# Fitting a minibinder to an HNH domain-containing protein from Variovorax

The binder covers a largely hydrophobic, helical surface of this Variovorax HNH domain-containing protein, bordered by loops and a few charged side chains. It is a 66-residue minibinder with three helices.

Target sequence: MWANLRLRSLRRAACREQGGLCYYCLRLMHGDCTAEHLQARRDGGRDTRENIVATHRLCNSRRHQLFPVEAPEPMAYAILIMLAELAGIDLEDLAQTRPRRISTGPMPS

Starting binder: MEKSWRRDVIIELKKALKKILTSPEDPEITARLRELIRRVMTEEPDESMEDLEAVAAKLARRARRR

Backbone model:
């Protein structure tokens, strides 16, 4: 309960400090923002101003859609999508060319 | 890249890399980045992501010195 109020406050502060720009796409969020831990809680990340950024809800979902097994850390992912955008690369198209489980043969995991 | 990277670093990195990637006289760097991105998405994401980050950081440092 109280942790949710703290996270909401950190999200709002991050949104203000980011000038309303999404951490991932660097476009205005227009109130569509969610909190993202730079270091995940499972890895010891805490609810602090240094560890919380604001992202579009759909940009956060896109990260997991592009990497359904294990997504890169948020900063690494932000670099990836920024470079792909600048280089004119469609990441969803590339993700579709991934080997399917059947086509890659018997791999341990 | 360490966990001290912040959104302001990402914005500055984008500015620096935009200068480099919009320059037609440096197609080798663009080709290298395209290959790394392809590998991140299709083959070995962990290793290729680290290489991609290292290349981006190096290019951003060079762009700032210019």

The structures and outcomes here are a model's predictions, plausible but untested by experiment. Each variant is made from the incumbent, the best design so far, and compared with it. Changed residues belong to the binder, and the partners they touch belong to the target.

## Lys14Glu + Leu33Phe + Arg34Ser

Lys14 forms a salt bridge with the target's Glu85, Leu33 grazes Leu83, and Arg34 hydrogen-bonds to the Ala87 backbone. What happens when all three change?

Computed binding goes down sharply, and the model cannot place the binder reliably. Glu14 would face another acid, a plausible but unisolated cause.

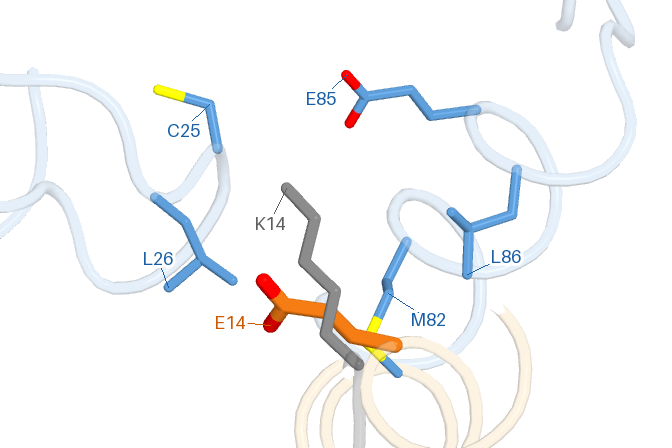
Lys14Glu, overlaid on the earlier pose near Leu26, Met82 and Glu85, with the old side chain gray, the new one orange and target residues blue. Only one of the repeated predictions is pictured each time, with dashes for its possible hydrogen bonds; only those that persist from model to model count as bonds in the text.

## Ser4Asn + Leu13Met + Leu21Phe

Ser4 has no lasting partner, Leu13 lies against the target's Ile79 and Met82, and Leu21 meets Leu86. How do larger or longer side chains fare?

Predicted affinity increases, making this the incumbent. Asn4 hydrogen-bonds to the backbone of Arg49 and Glu50, Met13 keeps both partners, and Phe21 also reaches Ala87. Either the polar bonds or the wider hydrophobic cover could be responsible.

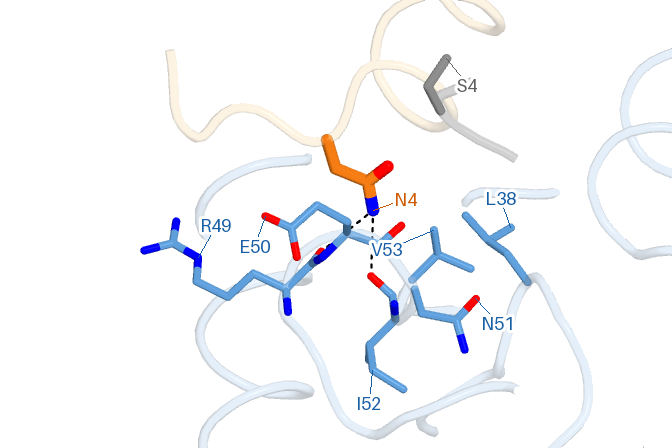
Ser4Asn near Arg49 and Glu50, with the old binder overlaid on the new pose.

## Leu17Lys + Arg34Ser

Leu17 now only brushes the target's Met82, Leu83 and Leu86, while Arg34 rests on Ile89. Can these positions take a lysine and a serine?

The variant is inferior by the score. Lys17 sits near the target's Arg27, and Ser34 hardly reaches Ile89, suggesting both charge repulsion and lost packing.

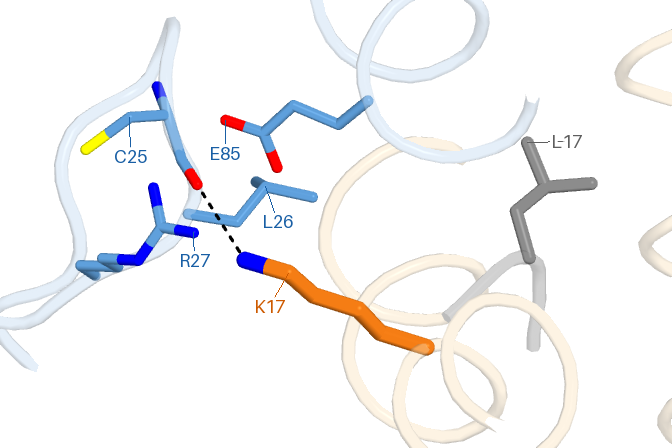
Leu17Lys near Leu26, Arg27 and Glu85, with the old binder overlaid on the new pose.

## Ile10Leu + Phe21His + Val40Gln

Ile10 touches the target's Tyr23, Leu26, Ala78 and Ile79. Phe21 covers Leu86 and Ala87, and Val40 meets Phe67 and Leu80. What follows from one isomer and two polar replacements?

Predicted affinity decreases steeply, with no dependable binding position. Histidine and glutamine may be costly to bury against such nonpolar partners.

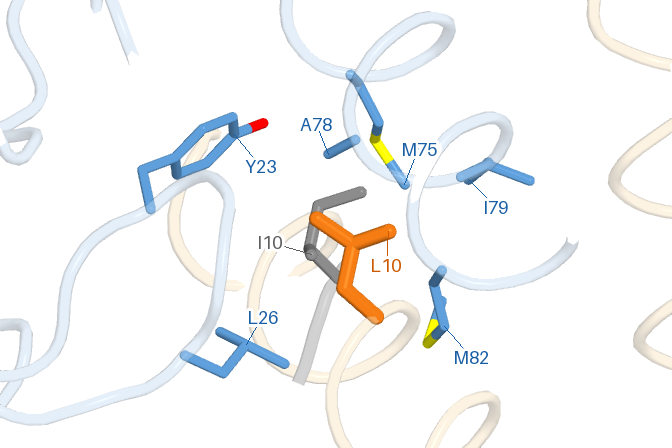
Ile10Leu beside Tyr23, Leu26, Ala78 and Ile79.

## Met49Arg + Leu52Met

In the third helix, Met49 contacts the target's Pro72, Ala76 and Leu80, and Leu52 contacts Leu80 and Leu83. Does this patch accept the new pair?

Computed binding goes far down, and the docking becomes uncertain. Arginine's charge on a hydrophobic patch is the likelier culprit, though Met52 may contribute.

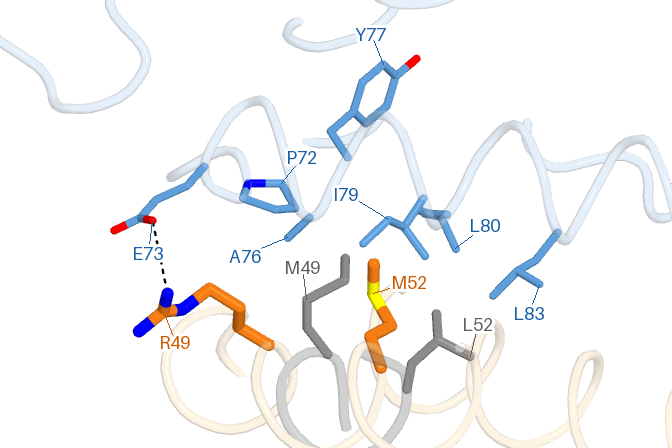
Met49Arg + Leu52Met near Pro72, Ala76, Leu80 and Leu83.

## Arg7Glu + Leu17Val + Phe21Leu + Arg34Leu

Arg7 pairs with the target's Glu17, Leu17 skims the helix around Leu83, Phe21 covers Leu86 and Ala87, and Arg34 meets Ile89. Where does this combination lead?

It is much inferior by the score and has no trustworthy placement. Glu7 could be repelled by the target's Glu17, and smaller residues elsewhere may thin the packing.

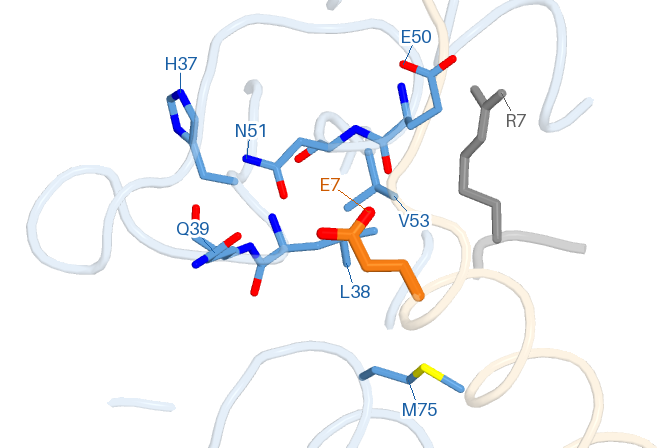
Arg7Glu, overlaid on the earlier pose near Leu38, Glu50 and Val53.

## Lys14Arg + Phe21Leu + Met41Leu

Lys14 pairs with the target's Glu85, Phe21 spans Leu86 and Ala87, and Met41 reaches Leu66, Phe67, Leu91, Leu94 and Ala95. What if each keeps its chemical class but changes shape?

Predicted affinity decreases greatly. With no reliable complex to inspect, the contacts cannot explain why.

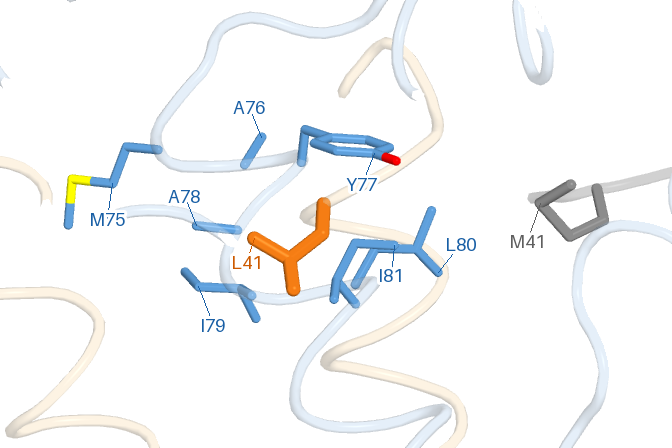
Met41Leu, overlaid on the earlier pose near Ala76, Ile79 and Leu80.

## Met13Val + Thr42Ile

Met13 lies across the target's Ile79 and Met82, while Thr42 hovers near Leu94 and Arg98. How do two branched hydrophobic residues compare?

Computed binding goes down by a wide margin. Ile42 gains Leu94, but Val13 loses Ile79, and binder residues Asn4 and Arg7 shed contacts. Valine may be too short here, and it favors helices less than methionine does.

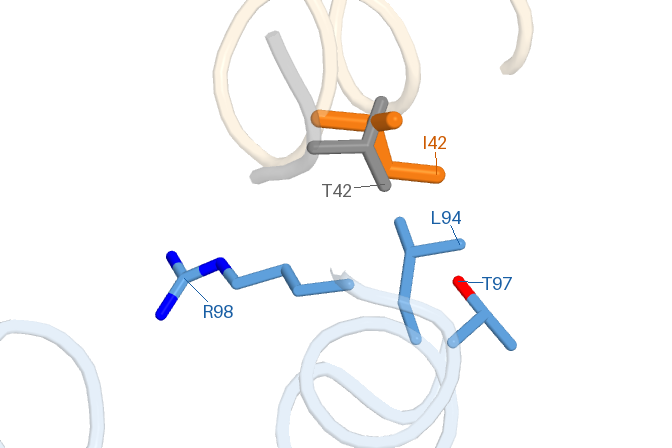
Thr42Ile beside Leu94, Thr97 and Arg98.

## Trp5Tyr + Glu53Leu

Trp5 leans on the target's Met75, and Glu53 lies against Ala76 and Ile79. What comes of shrinking the ring and removing the charge?

This variant is superior by the score and becomes the incumbent. Tyr5 has no steady partner, while Leu53 keeps both of glutamate's. The gain probably comes from matching those nonpolar partners with a nonpolar side chain.

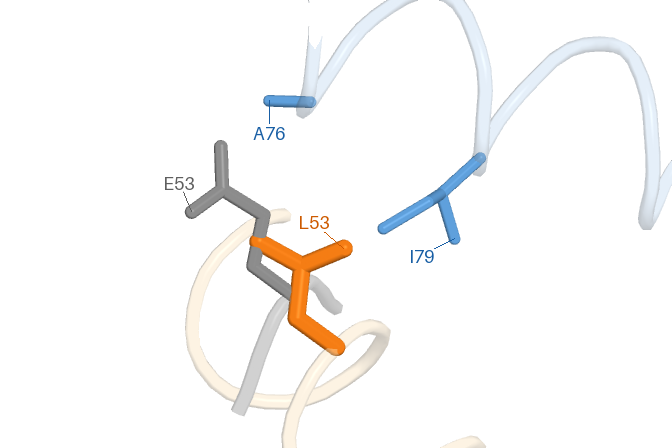
Glu53Leu beside Ala76 and Ile79.

## Ile10Leu + Ile11Arg

Ile10 sits among the target's Tyr23, Leu26, Met75, Ala78 and Ile79, whereas Ile11 just grazes Leu26. What does replacing both isoleucines do?

Computed binding goes up, and both changes are kept. Leu10 trades Leu26 and Met75 for Met82, and Arg11 lightly touches the target's Leu21 and Leu26. Both residues suit helices better than isoleucine, which may help. The earlier drop with Leu10 therefore probably came from its companions.

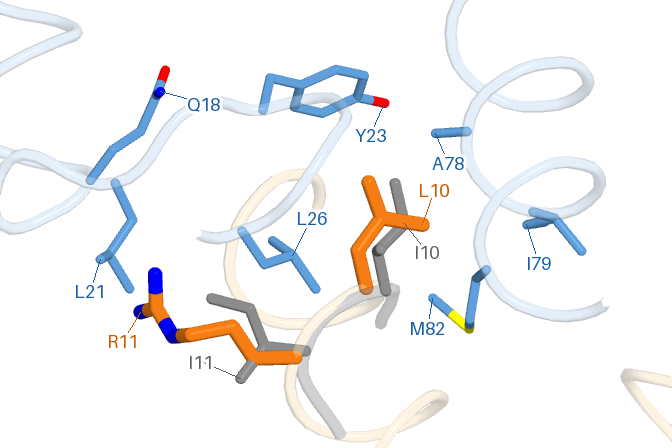
Ile10Leu + Ile11Arg near Leu21, Tyr23, Leu26 and Met82.

## Arg7Pro + Arg34Leu + Met41Gln + Leu52Ile

Arg7 bridges to the target's Glu17, Arg34 touches Ala87 and Ile89, Met41 fills the patch around Phe67 and Leu94, and Leu52 meets Leu80 and Leu83. How does a change to every helix turn out?

Predicted affinity decreases drastically, leaving the binder's position unresolved. Proline may distort the first helix, and glutamine may suit the nonpolar patch poorly, but neither is isolated.

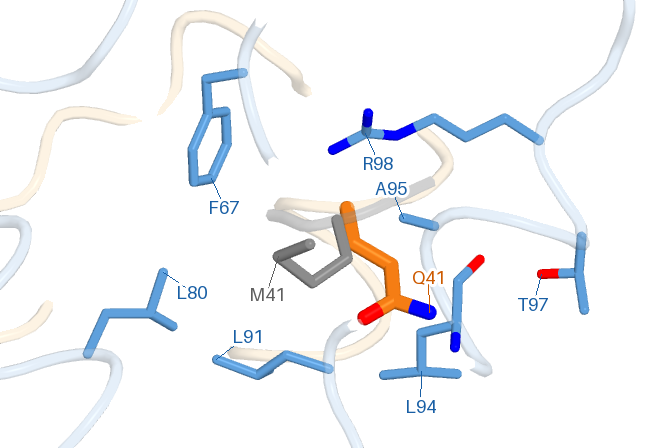
Met41Gln, overlaid on the earlier pose near Phe67, Leu91, Leu94 and Ala95.

## Phe21Leu + Leu53Lys

Phe21 covers the target's Leu86 and Ala87, and Leu53 covers Ala76 and Ile79. Are leucine and lysine suitable substitutes?

Computed binding goes down. Leu21 no longer reaches Ala87, and Lys53 loses Ile79, so reduced hydrophobic cover is a likely cause.

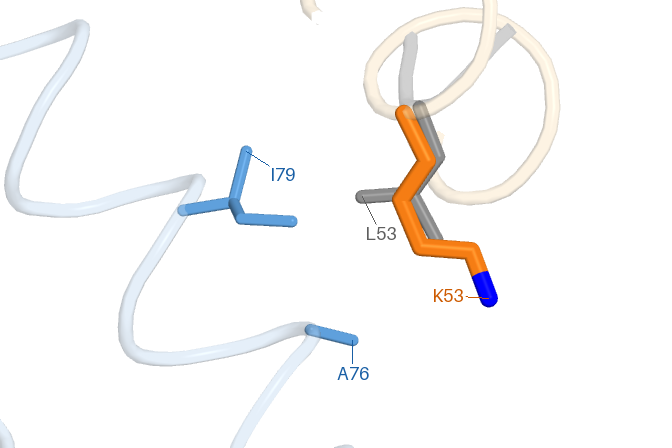
Leu53Lys beside Ala76 and Ile79.

## Arg7Val + Asp26Gly

Besides its salt bridge to the target's Glu17, Arg7 bonds to the Ile52 backbone and touches Ala14, Gln18, Tyr23 and Val53. Asp26 has no steady partner. What happens when both become small and neutral?

Predicted affinity increases, giving a new incumbent. Val7 nestles against the target's Gln18, Leu21 and Tyr23, and binder residues Lys14 and Leu17 gain Leu86. Snugger packing may outweigh the lost polar bonds, although Gly26, still without a partner, could act through the fold.

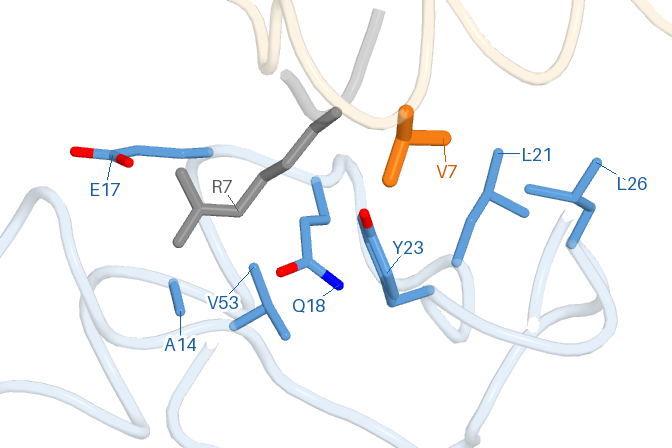
Arg7Val among Glu17, Gln18, Leu21 and Tyr23.

## Ile29Thr + Met41Val + Ser48Gly + Arg66Met

Only Met41 holds the target steadily, through Leu66, Phe67, Leu91, Leu94, Ala95 and the Arg98 backbone. How does shortening it, alongside three changes off the interface, play out?

The variant is superior by the score, so all four changes carry forward. Yet Val41 retains only Ala95, and the other three still lack partners. The contacts do not account for this gain.

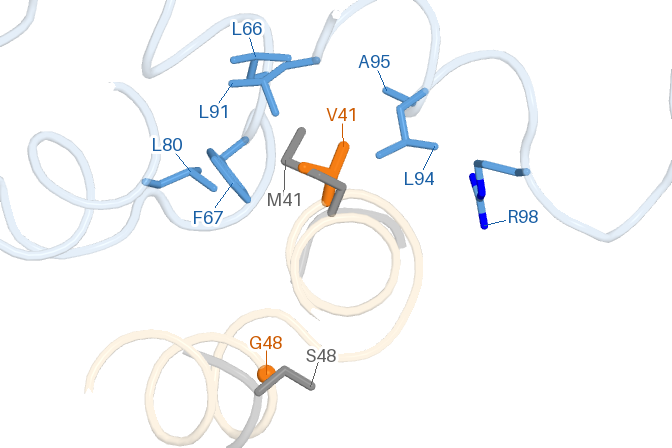
Met41Val + Ser48Gly, with Phe67, Leu80, Leu94 and Ala95 among the target residues shown.

## Lys3Ala + Arg6Thr + Thr29Val + Thr42Val

Arg6 now forms the salt bridge to the target's Glu17 and bonds to the backbone of Glu50 and Ile52. Thr42 touches Arg98, while Lys3 and Thr29 have no steady partners. What is the effect of changing all four?

Computed binding stays about level, and the incumbent remains. Thr6 gives up the polar bonds and only grazes Tyr23. Those bonds seem dispensable, unless the other changes compensate.

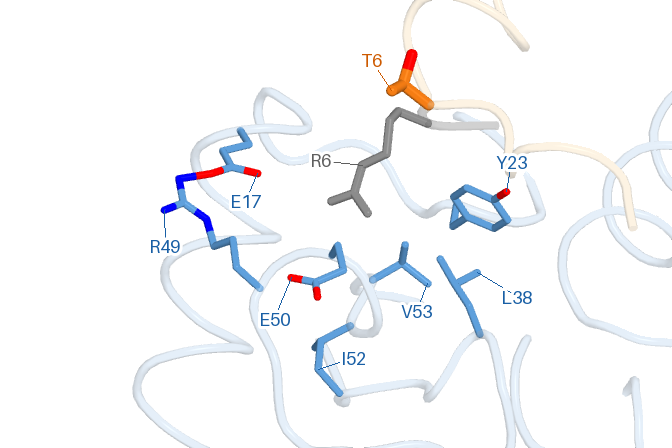
Arg6Thr near Glu17, Tyr23, Glu50 and Ile52.

## Phe21Met + Leu53Phe

Phe21 still rests on the target's Leu86 and Ala87, and Leu53 on Ala76 and Ile79. Does it matter which position carries the ring?

Predicted affinity decreases. Both replacements keep the same partners, so the contacts offer no clear explanation, though a poorer fit in shape is possible.

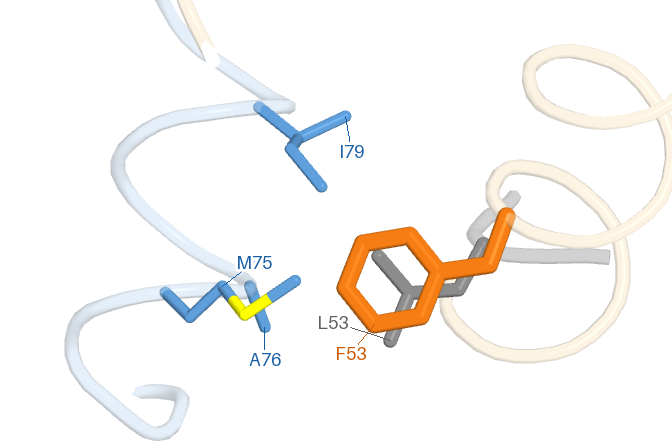
Leu53Phe beside Met75, Ala76 and Ile79.

## What the predictions favor

The best design is the incumbent established by Ile29Thr + Met41Val + Ser48Gly + Arg66Met. Its predicted binding is far above the starting design's, and its interface is modelled with confidence.

Final binder: MEKNYRVDVLREMKKALKKIFTSPEGPETTARLRELIRRVVTEEPDEGMEDLLAVAAKLARRARRM

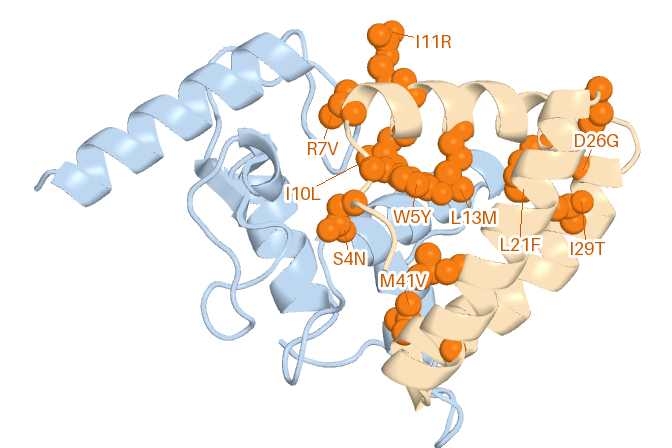
The final complex, with the target pale blue, the binder pale orange and side chains that differ from the start as orange spheres.

The predictions favor broad hydrophobic cover of the target helix from Ala76 to Ala87. The binder supplies it with Leu10, Met13, Leu17 and Phe21 in its first helix, Ile37 in its second, and Met49, Leu52 and Leu53 in its third. The favored designs have a long side chain at 13, phenylalanine at 21 and leucine at 53. Compact valines serve at 7, against the target's Tyr23, and at 40 and 41, against Phe67 and Ala95.

At the edges, the favored designs keep binder Lys14 by the target's Glu85 and binder Arg34 over Ile89, while the salt bridge to Glu17 appears optional. The predictions argue against charged or polar residues at binder positions 17, 21, 40, 41, 49 and 53, acids at 7 and 14, and proline at 7. Because every variant combines changes, these preferences remain inferences about individual positions.